Designing a minibinder for a bacterial phage-like protein

The binder covers a largely helical surface of a bacterial phage-like protein, where nonpolar side chains lie alongside several asparagines. The target sequence used here may be one domain of the full protein. All structures and binding outcomes described are computer predictions, not measurements.

Target sequence: MEISLNNKTYVMPKVKTRMLRKAIEINEHINFNNLKTKDLDGLVDFVVELYGNKFSRDDFYDGLDADKLIETLNNSINGIVGTMSNKLHEFPNN

Starting binder, 91 residues: SKEEEVKRQARQLLSLINDIRNQIDEAVKKGVLSKEDAEELKKELDKIRDEVLEQKGSKSSNVSIELISLSIKLFLIVSEFINLIEIEKKQ

Backbone model:
């Protein structure tokens, strides 16, 4: 799984337990019906941490046009889920 | 367009959900996941699938953000699935 920011490509590392904890916190505490700036920062930080902090929050925001932010968050999270699911396909059936 | 991108993202989520559901069934057949755990995971997947379908048909301006919420929930389900398989497979 990869994300590209300012012509740099980043590869997703293995998902750590810390990321599960953060996902739970996001699911319980972010009000997606009324997203505030701190909530958006939390979602971006989630993606940054998924990529092992190889880029910063500022790199993420500065590497994107404003109208691409939400789309990129969606693509990043869905891409990570897809990568995890594809690893299940690579296991022998038995 | 923004509407086409939202529909693309919703279709991507639906495709992922369907693939994961099939993988859960296969894990049960292989004996690496209990039927009880599989039914719980599928129940959660079906709930998310229904919410994605609702958002796909919505004229709300929040659809893109609601899809992020659903992507996070799907991430959690896949993580739980992988953990359950790893525990049962290598006890």
């Amino acid at each position: 799984m990869e994300i590209s920011l300012n012509n740099k490509t980043y590869v997703m590392p293995k998902v750590k337990t810390r990321m599960l904890r953060k996902a739970i916190e996001i699911n319980e505490h972010i009000n997606f019906n009324n997203l505030k700036t701190k909530d958006l920062d939390g979602l971006v930080d989630f993606v940054v941490e998924l990529y092992g902090n190889k880029f910063s929050r500022d790199d993420f925001y500065d590497g994107l046009d404003a109208d691409k932010l939400i789309e990129t968050l969606n693509n990043s999270i869905n891409g990570i889920v897809g990568t995890m699911s594809n690893k299940l396909h690579e296991f022998p059936n038995n | 367009s923004k509407e086409e991108e939202v529909k693309r993202q919703a279709r991507q989520l639906l495709s992922l959900i369907n693939d994961i559901r099939n993988q859960i069934d296969e894990a049960v057949k292989k004996g690496v996941l209990s039927k009880e755990d599989a039914e719980e995971l599928k129940k959660e997947l079906d709930k998310i699938r229904d919410e994605v379908l609702e958002q796909k048909g919505s004229k709300s301006s929040n659809v893109s953000i609601e899809l992020i919420s659903l992507s996070i929930k799907l991430f959690l389900i896949v993580s739980e699935f992988i953990n359950l398989i790893e525990i049962e497979k290598k006890q």

The binder meets the target through its first and third helices. Each trial makes one or more replacements in the working design, the best so far, and is compared with it.

Trial 1 makes Lys73→Tyr, Leu74→Phe and Phe81→Gln, and computed binding goes down sharply. The original residues, all on helix 3, rest against target Asn27, Val81 and Leu88, respectively. The variant cannot be placed reliably on the target, so its contacts offer no explanation. The starting binder remains the working design.

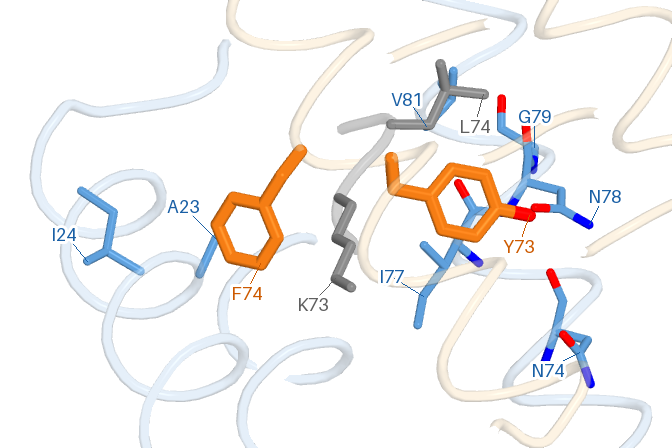
Leu74→Phe and Lys73→Tyr, overlaid on the earlier pose near target Ile77 and Val81, with old side chains gray, new ones orange and target residues blue. Dashes in these pictures mark polar contacts in a single prediction; the discussion ignores those that don't recur across predictions.

Trial 2 makes Ile68→Leu alone, and predicted affinity increases. Both side chains, on helix 3, touch target Phe32, Leu73 and Asn74, although leucine gives up Leu43 and Ile70 in this model. Nearby, binder Ser71 gains a hydrogen bond to target Asn74. Leucine branches farther from the backbone and may sit more comfortably here, but the contacts alone do not explain the gain. Leu68 is carried forward.

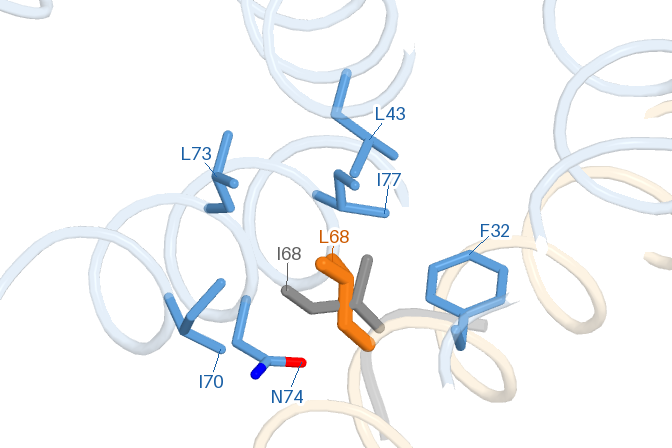
Ile68→Leu among target Phe32, Leu43, Ile70, Leu73 and Asn74.

With Ala27→Lys, Leu76→Ile and Lys89→Ala, trial 3 is a better predicted binder. On helix 1, Ala27 has no lasting contact, whereas the long lysine lies against target Phe91 and hydrogen-bonds to the backbone of target Leu88 and Phe91. Binder Ile76 keeps leucine's contacts with target Ala23, Ile24 and Asn27 and adds Leu20, while binder Ala89 only grazes target Phe91. Either the new bonds or the wider packing could help. All three replacements join the working design.

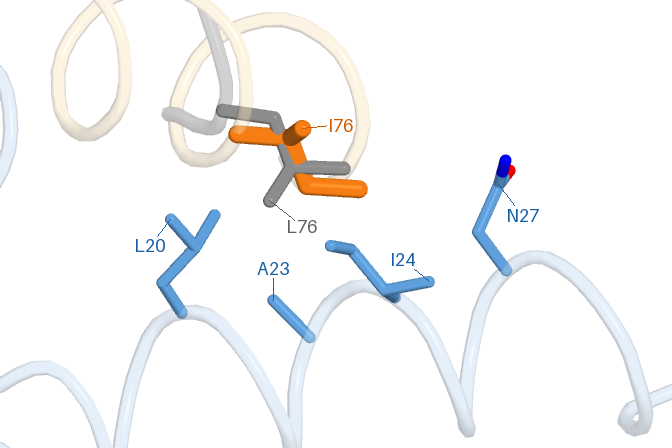
Leu76→Ile beside target Leu20, Ala23, Ile24 and Asn27.

Trial 4 combines Leu67→Tyr, Phe75→Met and Ile82→Leu, and the modelled interaction gets weaker. Binder Phe75 fills a nonpolar pocket that includes target Met19, Phe46, Leu50, Ile80 and Met84. The slimmer methionine loses Met19 and Leu50, a plausible cause. Binder position 67 stays at the fringe, and Leu82 adds a contact with target Phe91. None is kept.

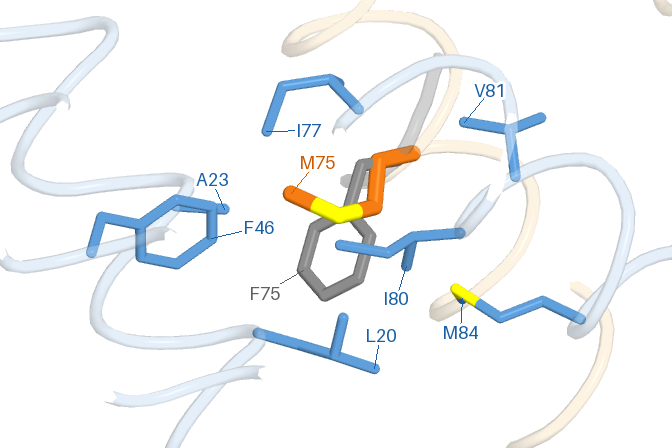
Phe75→Met near target Ala23, Phe46, Ile80, Val81 and Met84.

In trial 5, Glu66→Arg, Leu68→Asn and Glu86→Leu decrease predicted affinity. Binder Arg66 gains a hydrogen bond to target Asn33, and Leu86 reaches target Phe91. Binder Asn68, however, exchanges leucine's packing against target Phe32, Ile70 (touched in the working design) and Leu73 for another hydrogen bond to Asn74. A polar amide probably covers this greasy patch poorly. The working design stands.

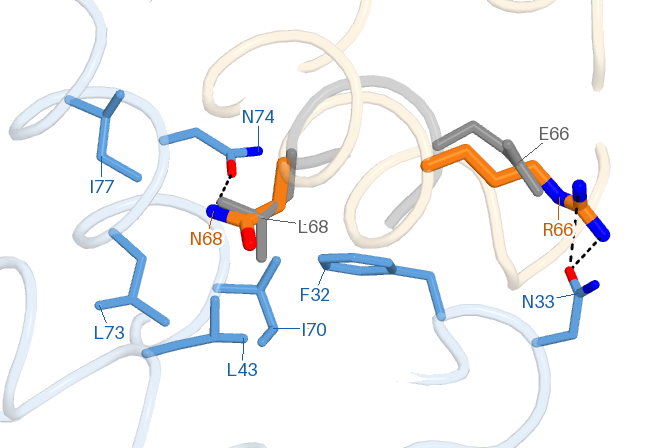
Leu68→Asn and Glu66→Arg with target Phe32, Asn33, Leu73 and Asn74.

Trial 6, with Gln9→Tyr, Leu68→Val and Ser71→Tyr, is a much poorer predicted binder. The short Val68 retains only target Asn74, leaving the nonpolar patch. Binder Tyr71 loses serine's hydrogen bonds to target Asn74 and Asn78, and Tyr9 loses glutamine's bond to the backbone of target Glu71. Too little bulk at 68 and too much at 71 may both contribute, and the set is dropped.

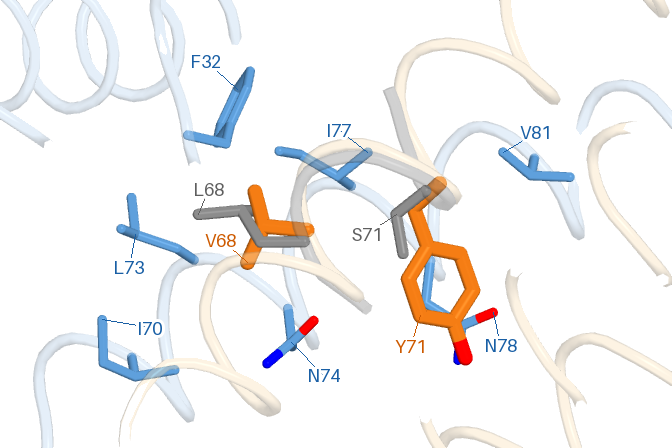
Leu68→Val and Ser71→Tyr near target Phe32, Leu73, Asn74, Ile77 and Asn78.

Trial 7 introduces Glu5→Thr, Arg8→Phe and Ile72→Lys, and computed binding falls steeply. Binder Ile72 nestles against target Ile26, Phe32 and Ile77. Lysine leaves Ile26 and Ile77 and bonds to the backbone of target Asn27, suggesting that a charge suits this nonpolar site badly. The helix 1 replacements also remove hydrogen bonds to target Asn75, so the cause is uncertain. None is retained.

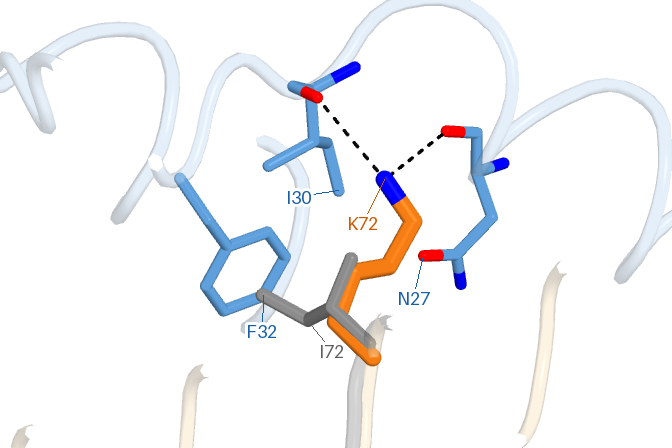
Ile72→Lys near target Asn27, Ile30 and Phe32, with the old binder overlaid on the new pose.

Trial 8 makes Ile82→Leu by itself, and predicted affinity is essentially unchanged. Either side chain lies against target Met84 and Leu88. This suggests that the decline in trial 4 comes from its other replacements. Ile82 stays.

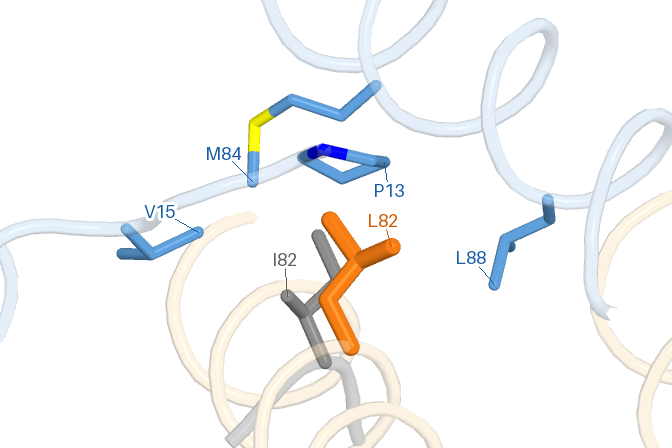
Ile82→Leu beside target Met84 and Leu88.

After Arg8→Thr, Ile20→Ser and Ser71→Ala in trial 9, the modelled interaction is weaker. Binder Thr8 no longer reaches target Asn75. Ala71 still touches target Ile77 but has no hydroxyl for bonding to Asn74 and Asn78. Binder position 20 only brushes target Ser85 in either form, so the lost hydrogen bonds are the likelier cause. The variant is set aside.

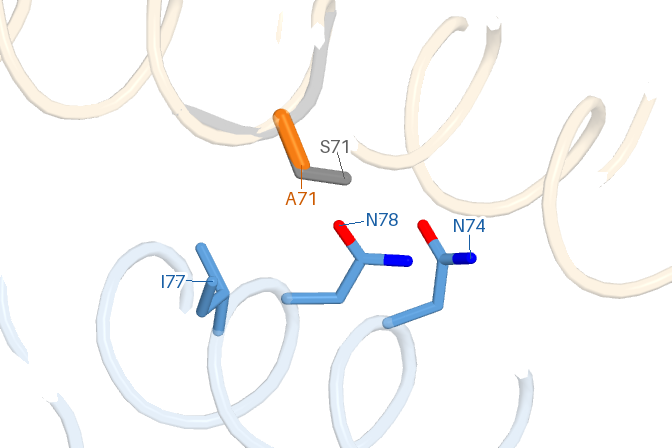
Ser71→Ala next to target Asn74, Ile77 and Asn78.

Trial 10 makes Asp19→Gly, Leu67→Met and Phe81→Arg, and computed binding goes down. Glycine removes the hydrogen bond from binder Asp19 to target Ser85 and may also loosen helix 1. Arginine abandons the nonpolar contact between binder Phe81 and target Leu88, while position 67 remains marginal. Either loss could matter, and nothing is carried forward.

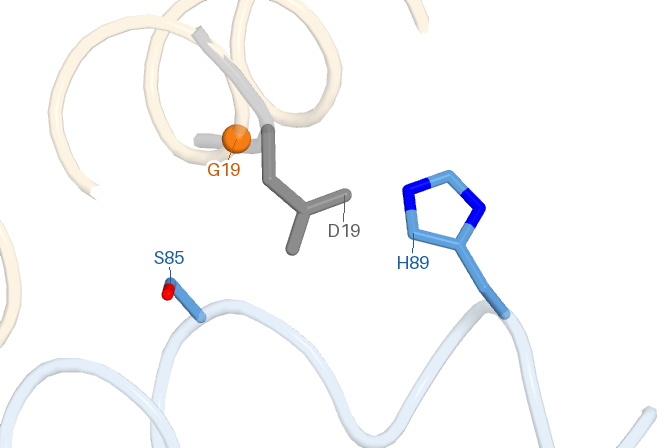
Asp19→Gly opposite target Ser85 and His89.

With Gln23→Asp, trial 11 leaves computed binding about level. The shorter aspartate on helix 1 keeps a hydrogen bond to target His89 but loses glutamine's bonds to target Ser85 and the His89 backbone, along with its packing against Leu88. These contacts appear dispensable, a reminder that a modelled hydrogen bond need not add much. Gln23 stays.

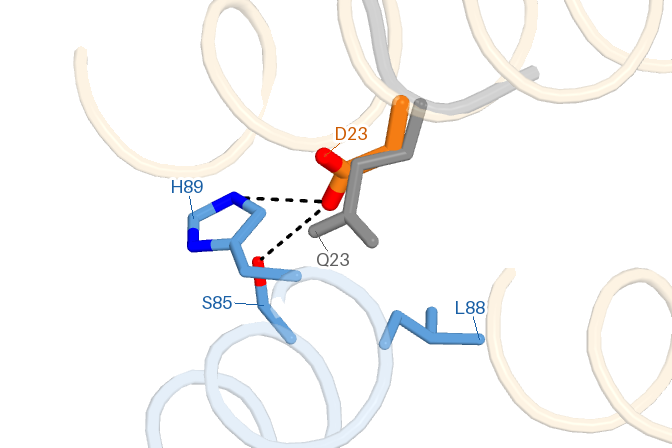
Gln23→Asp near target Ser85, Leu88 and His89.

Trial 12 brings Lys27→Gln, Lys30→Phe and Ser79→Asp, and predicted affinity decreases greatly. Binder Gln27 loses lysine's bonds to the backbone of target Leu88 and Phe91, and position 30 shifts from target Pro92 to Asn93. Binder Asp79 touches target Leu20 as serine does, but placing a carboxylate against a leucine probably costs it favorable contact with water. The working design is unchanged.

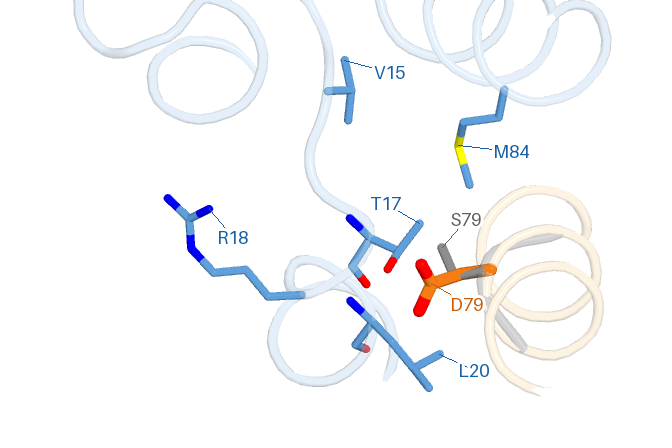
Ser79→Asp near target Val15, Arg18, Leu20 and Met84.

Asp19→Glu, Leu68→Ile and Ile76→Leu make trial 13 a far poorer predicted binder. Binder Glu19 loses the hydrogen bond to target Ser85, Ile68 trades target Ile70 for Leu43, and Leu76 lets go of target Leu20. The latter two restore starting residues, and trial 2 already favors leucine at 68. Even conservative replacements can be costly together, and these are discarded.

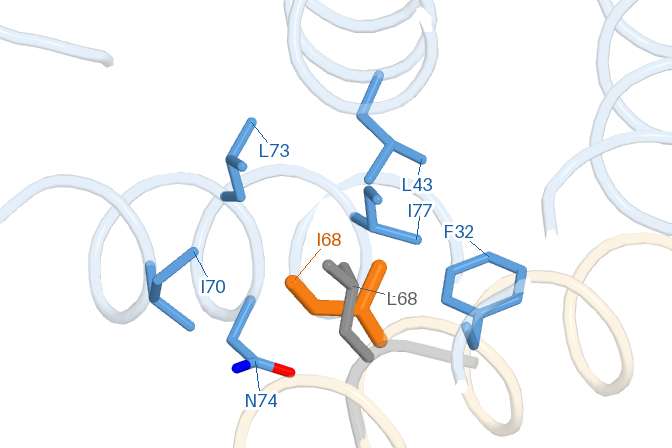
Leu68→Ile among target Phe32, Leu43, Ile70, Leu73 and Asn74.

Trial 14 makes Ile65→Ser, Val78→Thr and Ile82→Met, and computed binding goes up. Binder Ser65 gives up target Ile70 but still touches Phe32 and now hydrogen-bonds to its backbone. Nearby, binder Asn62 and Glu66 gain bonds to target Asn33. Binder Thr78 and Met82 keep their predecessors' partners, target Met84 for both and Leu88 for Met82. The new polar contacts with the target loop may explain the gain, though no replacement is tested alone. All three enter the working design.

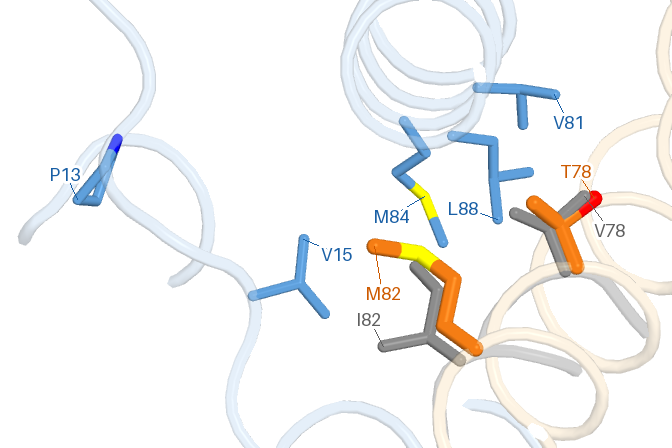
Ile82→Met and Val78→Thr beside target Val81, Met84 and Leu88.

Trial 15 makes Ile85→Val, with no appreciable change in predicted affinity. Both residues, late in helix 3, touch target Phe91, so the extra carbon of isoleucine seems unnecessary. Ile85 stays.

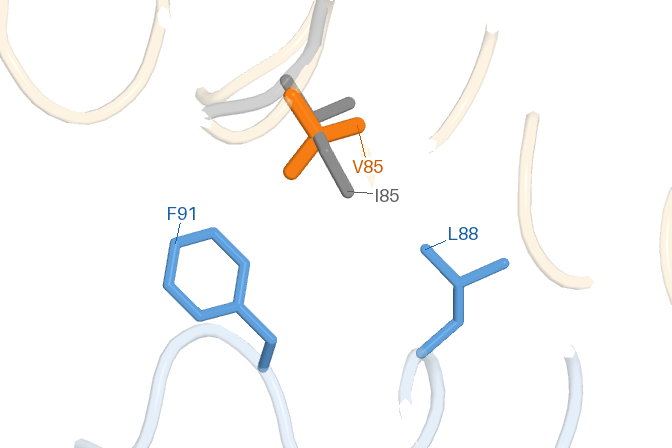
Ile85→Val near target Leu88 and Phe91.

In trial 16, Asn62→Ala leaves the modelled interaction about as strong. This binder loop position loses its hydrogen bond to target Asn33, so that bond alone is unlikely to explain the gain in trial 14. Asn62 is retained.

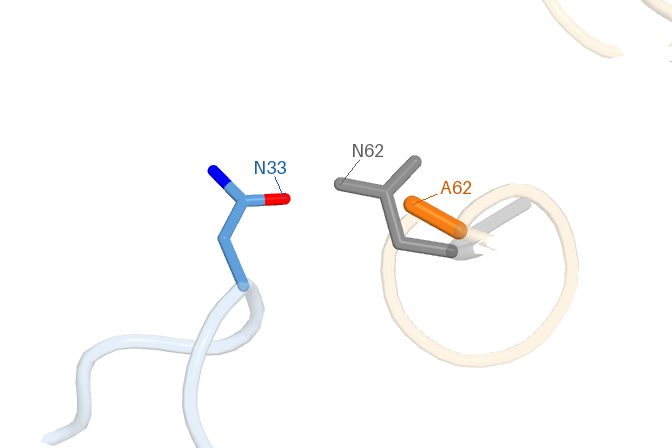
Asn62→Ala next to target Asn33.

Trial 17 combines Val32→Leu, Lys43→Ala and Ile85→Val, and computed binding holds steady. In a binder loop, Val32 only grazes target Phe91, whereas leucine reaches Pro92. Position 43, on helix 2, stays clear of the target, and Val85 again touches target Phe91. These peripheral replacements bring no evident benefit and are not adopted.

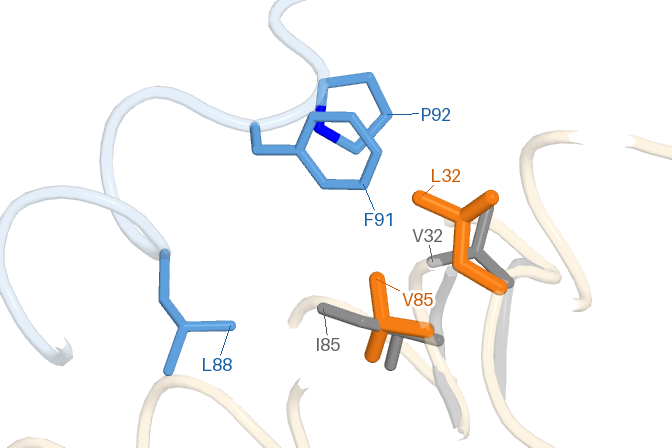
Ile85→Val and Val32→Leu near target Leu88, Phe91 and Pro92.

With Gln12→Thr, Ser64→Pro and Phe81→Val, trial 18 is a comparable predicted binder. Binder Thr12 largely withdraws from target Asn78. Pro64 preserves the backbone hydrogen bond to target Asn74, which needs no particular side chain. Binder Val81 still meets target Leu88, suggesting that a smaller nonpolar residue suffices there. The working design stands.

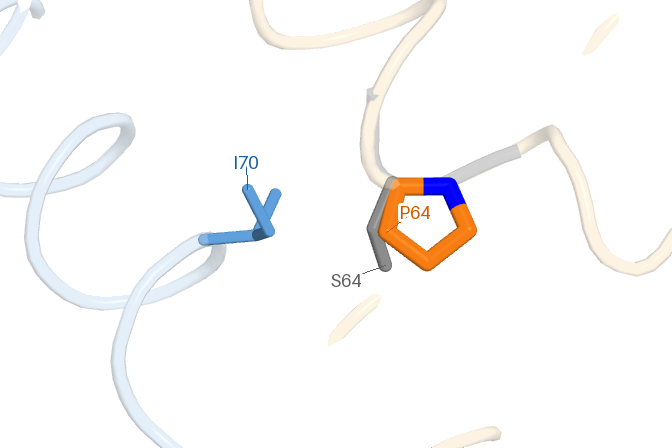
Ser64→Pro near target Ile70.

Trial 19 makes Ile72→Val, and predicted affinity stays about the same. Valine keeps target Ile26 but loses Phe32 and Ile77. Taken with trial 7, this suggests that nonpolar character matters more than exact size at binder position 72. Ile72 stays.

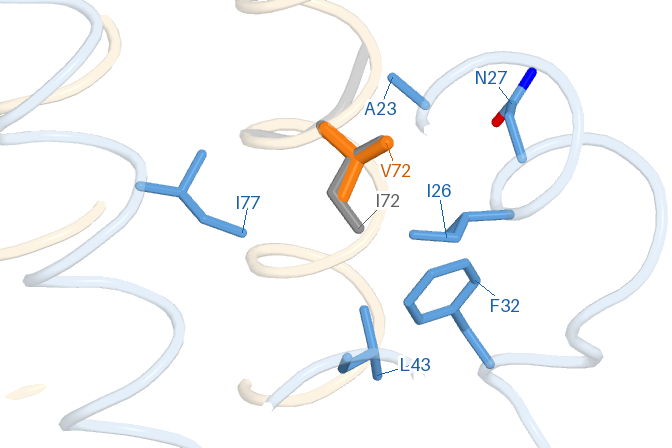
Ile72→Val among target Ile26, Phe32 and Ile77.

The best design overall comes from trial 14. It carries Ala27→Lys, Ile65→Ser, Ile68→Leu, Leu76→Ile, Val78→Thr, Ile82→Met and Lys89→Ala, has a confidently modelled interface, and is a far better predicted binder than the start.

Final binder: SKEEEVKRQARQLLSLINDIRNQIDEKVKKGVLSKEDAEELKKELDKIRDEVLEQKGSKSSNVSSELLSLSIKLFIITSEFMNLIEIEAKQ

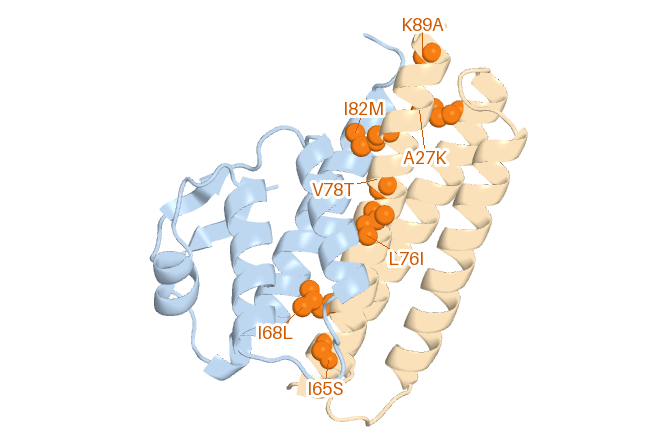
The final complex, with the target pale blue, the binder pale orange and side chains that differ from the start as orange spheres.

Against this target, the predictions favor a nonpolar face on binder helix 3. The clearest preference is leucine at 68, against target Phe32 and Leu73. Evidence from combined replacements supports phenylalanine at 75, in the pocket by target Phe46 and Ile80, and isoleucine at 76, reaching target Leu20. Binder positions 72, 81, 82 and 85 accept more than one nonpolar side chain.

Around that face, the predictions favor well-placed polar groups: binder Ser71 between target Asn74 and Asn78, Arg8 at target Asn75, Ser65 at the backbone of target Phe32, and Lys27 at the backbone of target Leu88 and Phe91. Each is judged only alongside other replacements. The same caution applies to what the predictions disfavor: a short or polar residue at binder position 68, a charge at 72, 79 or 81, loss of the ring at 75, and alanine or tyrosine in place of the small hydroxyl-bearing serine at 71.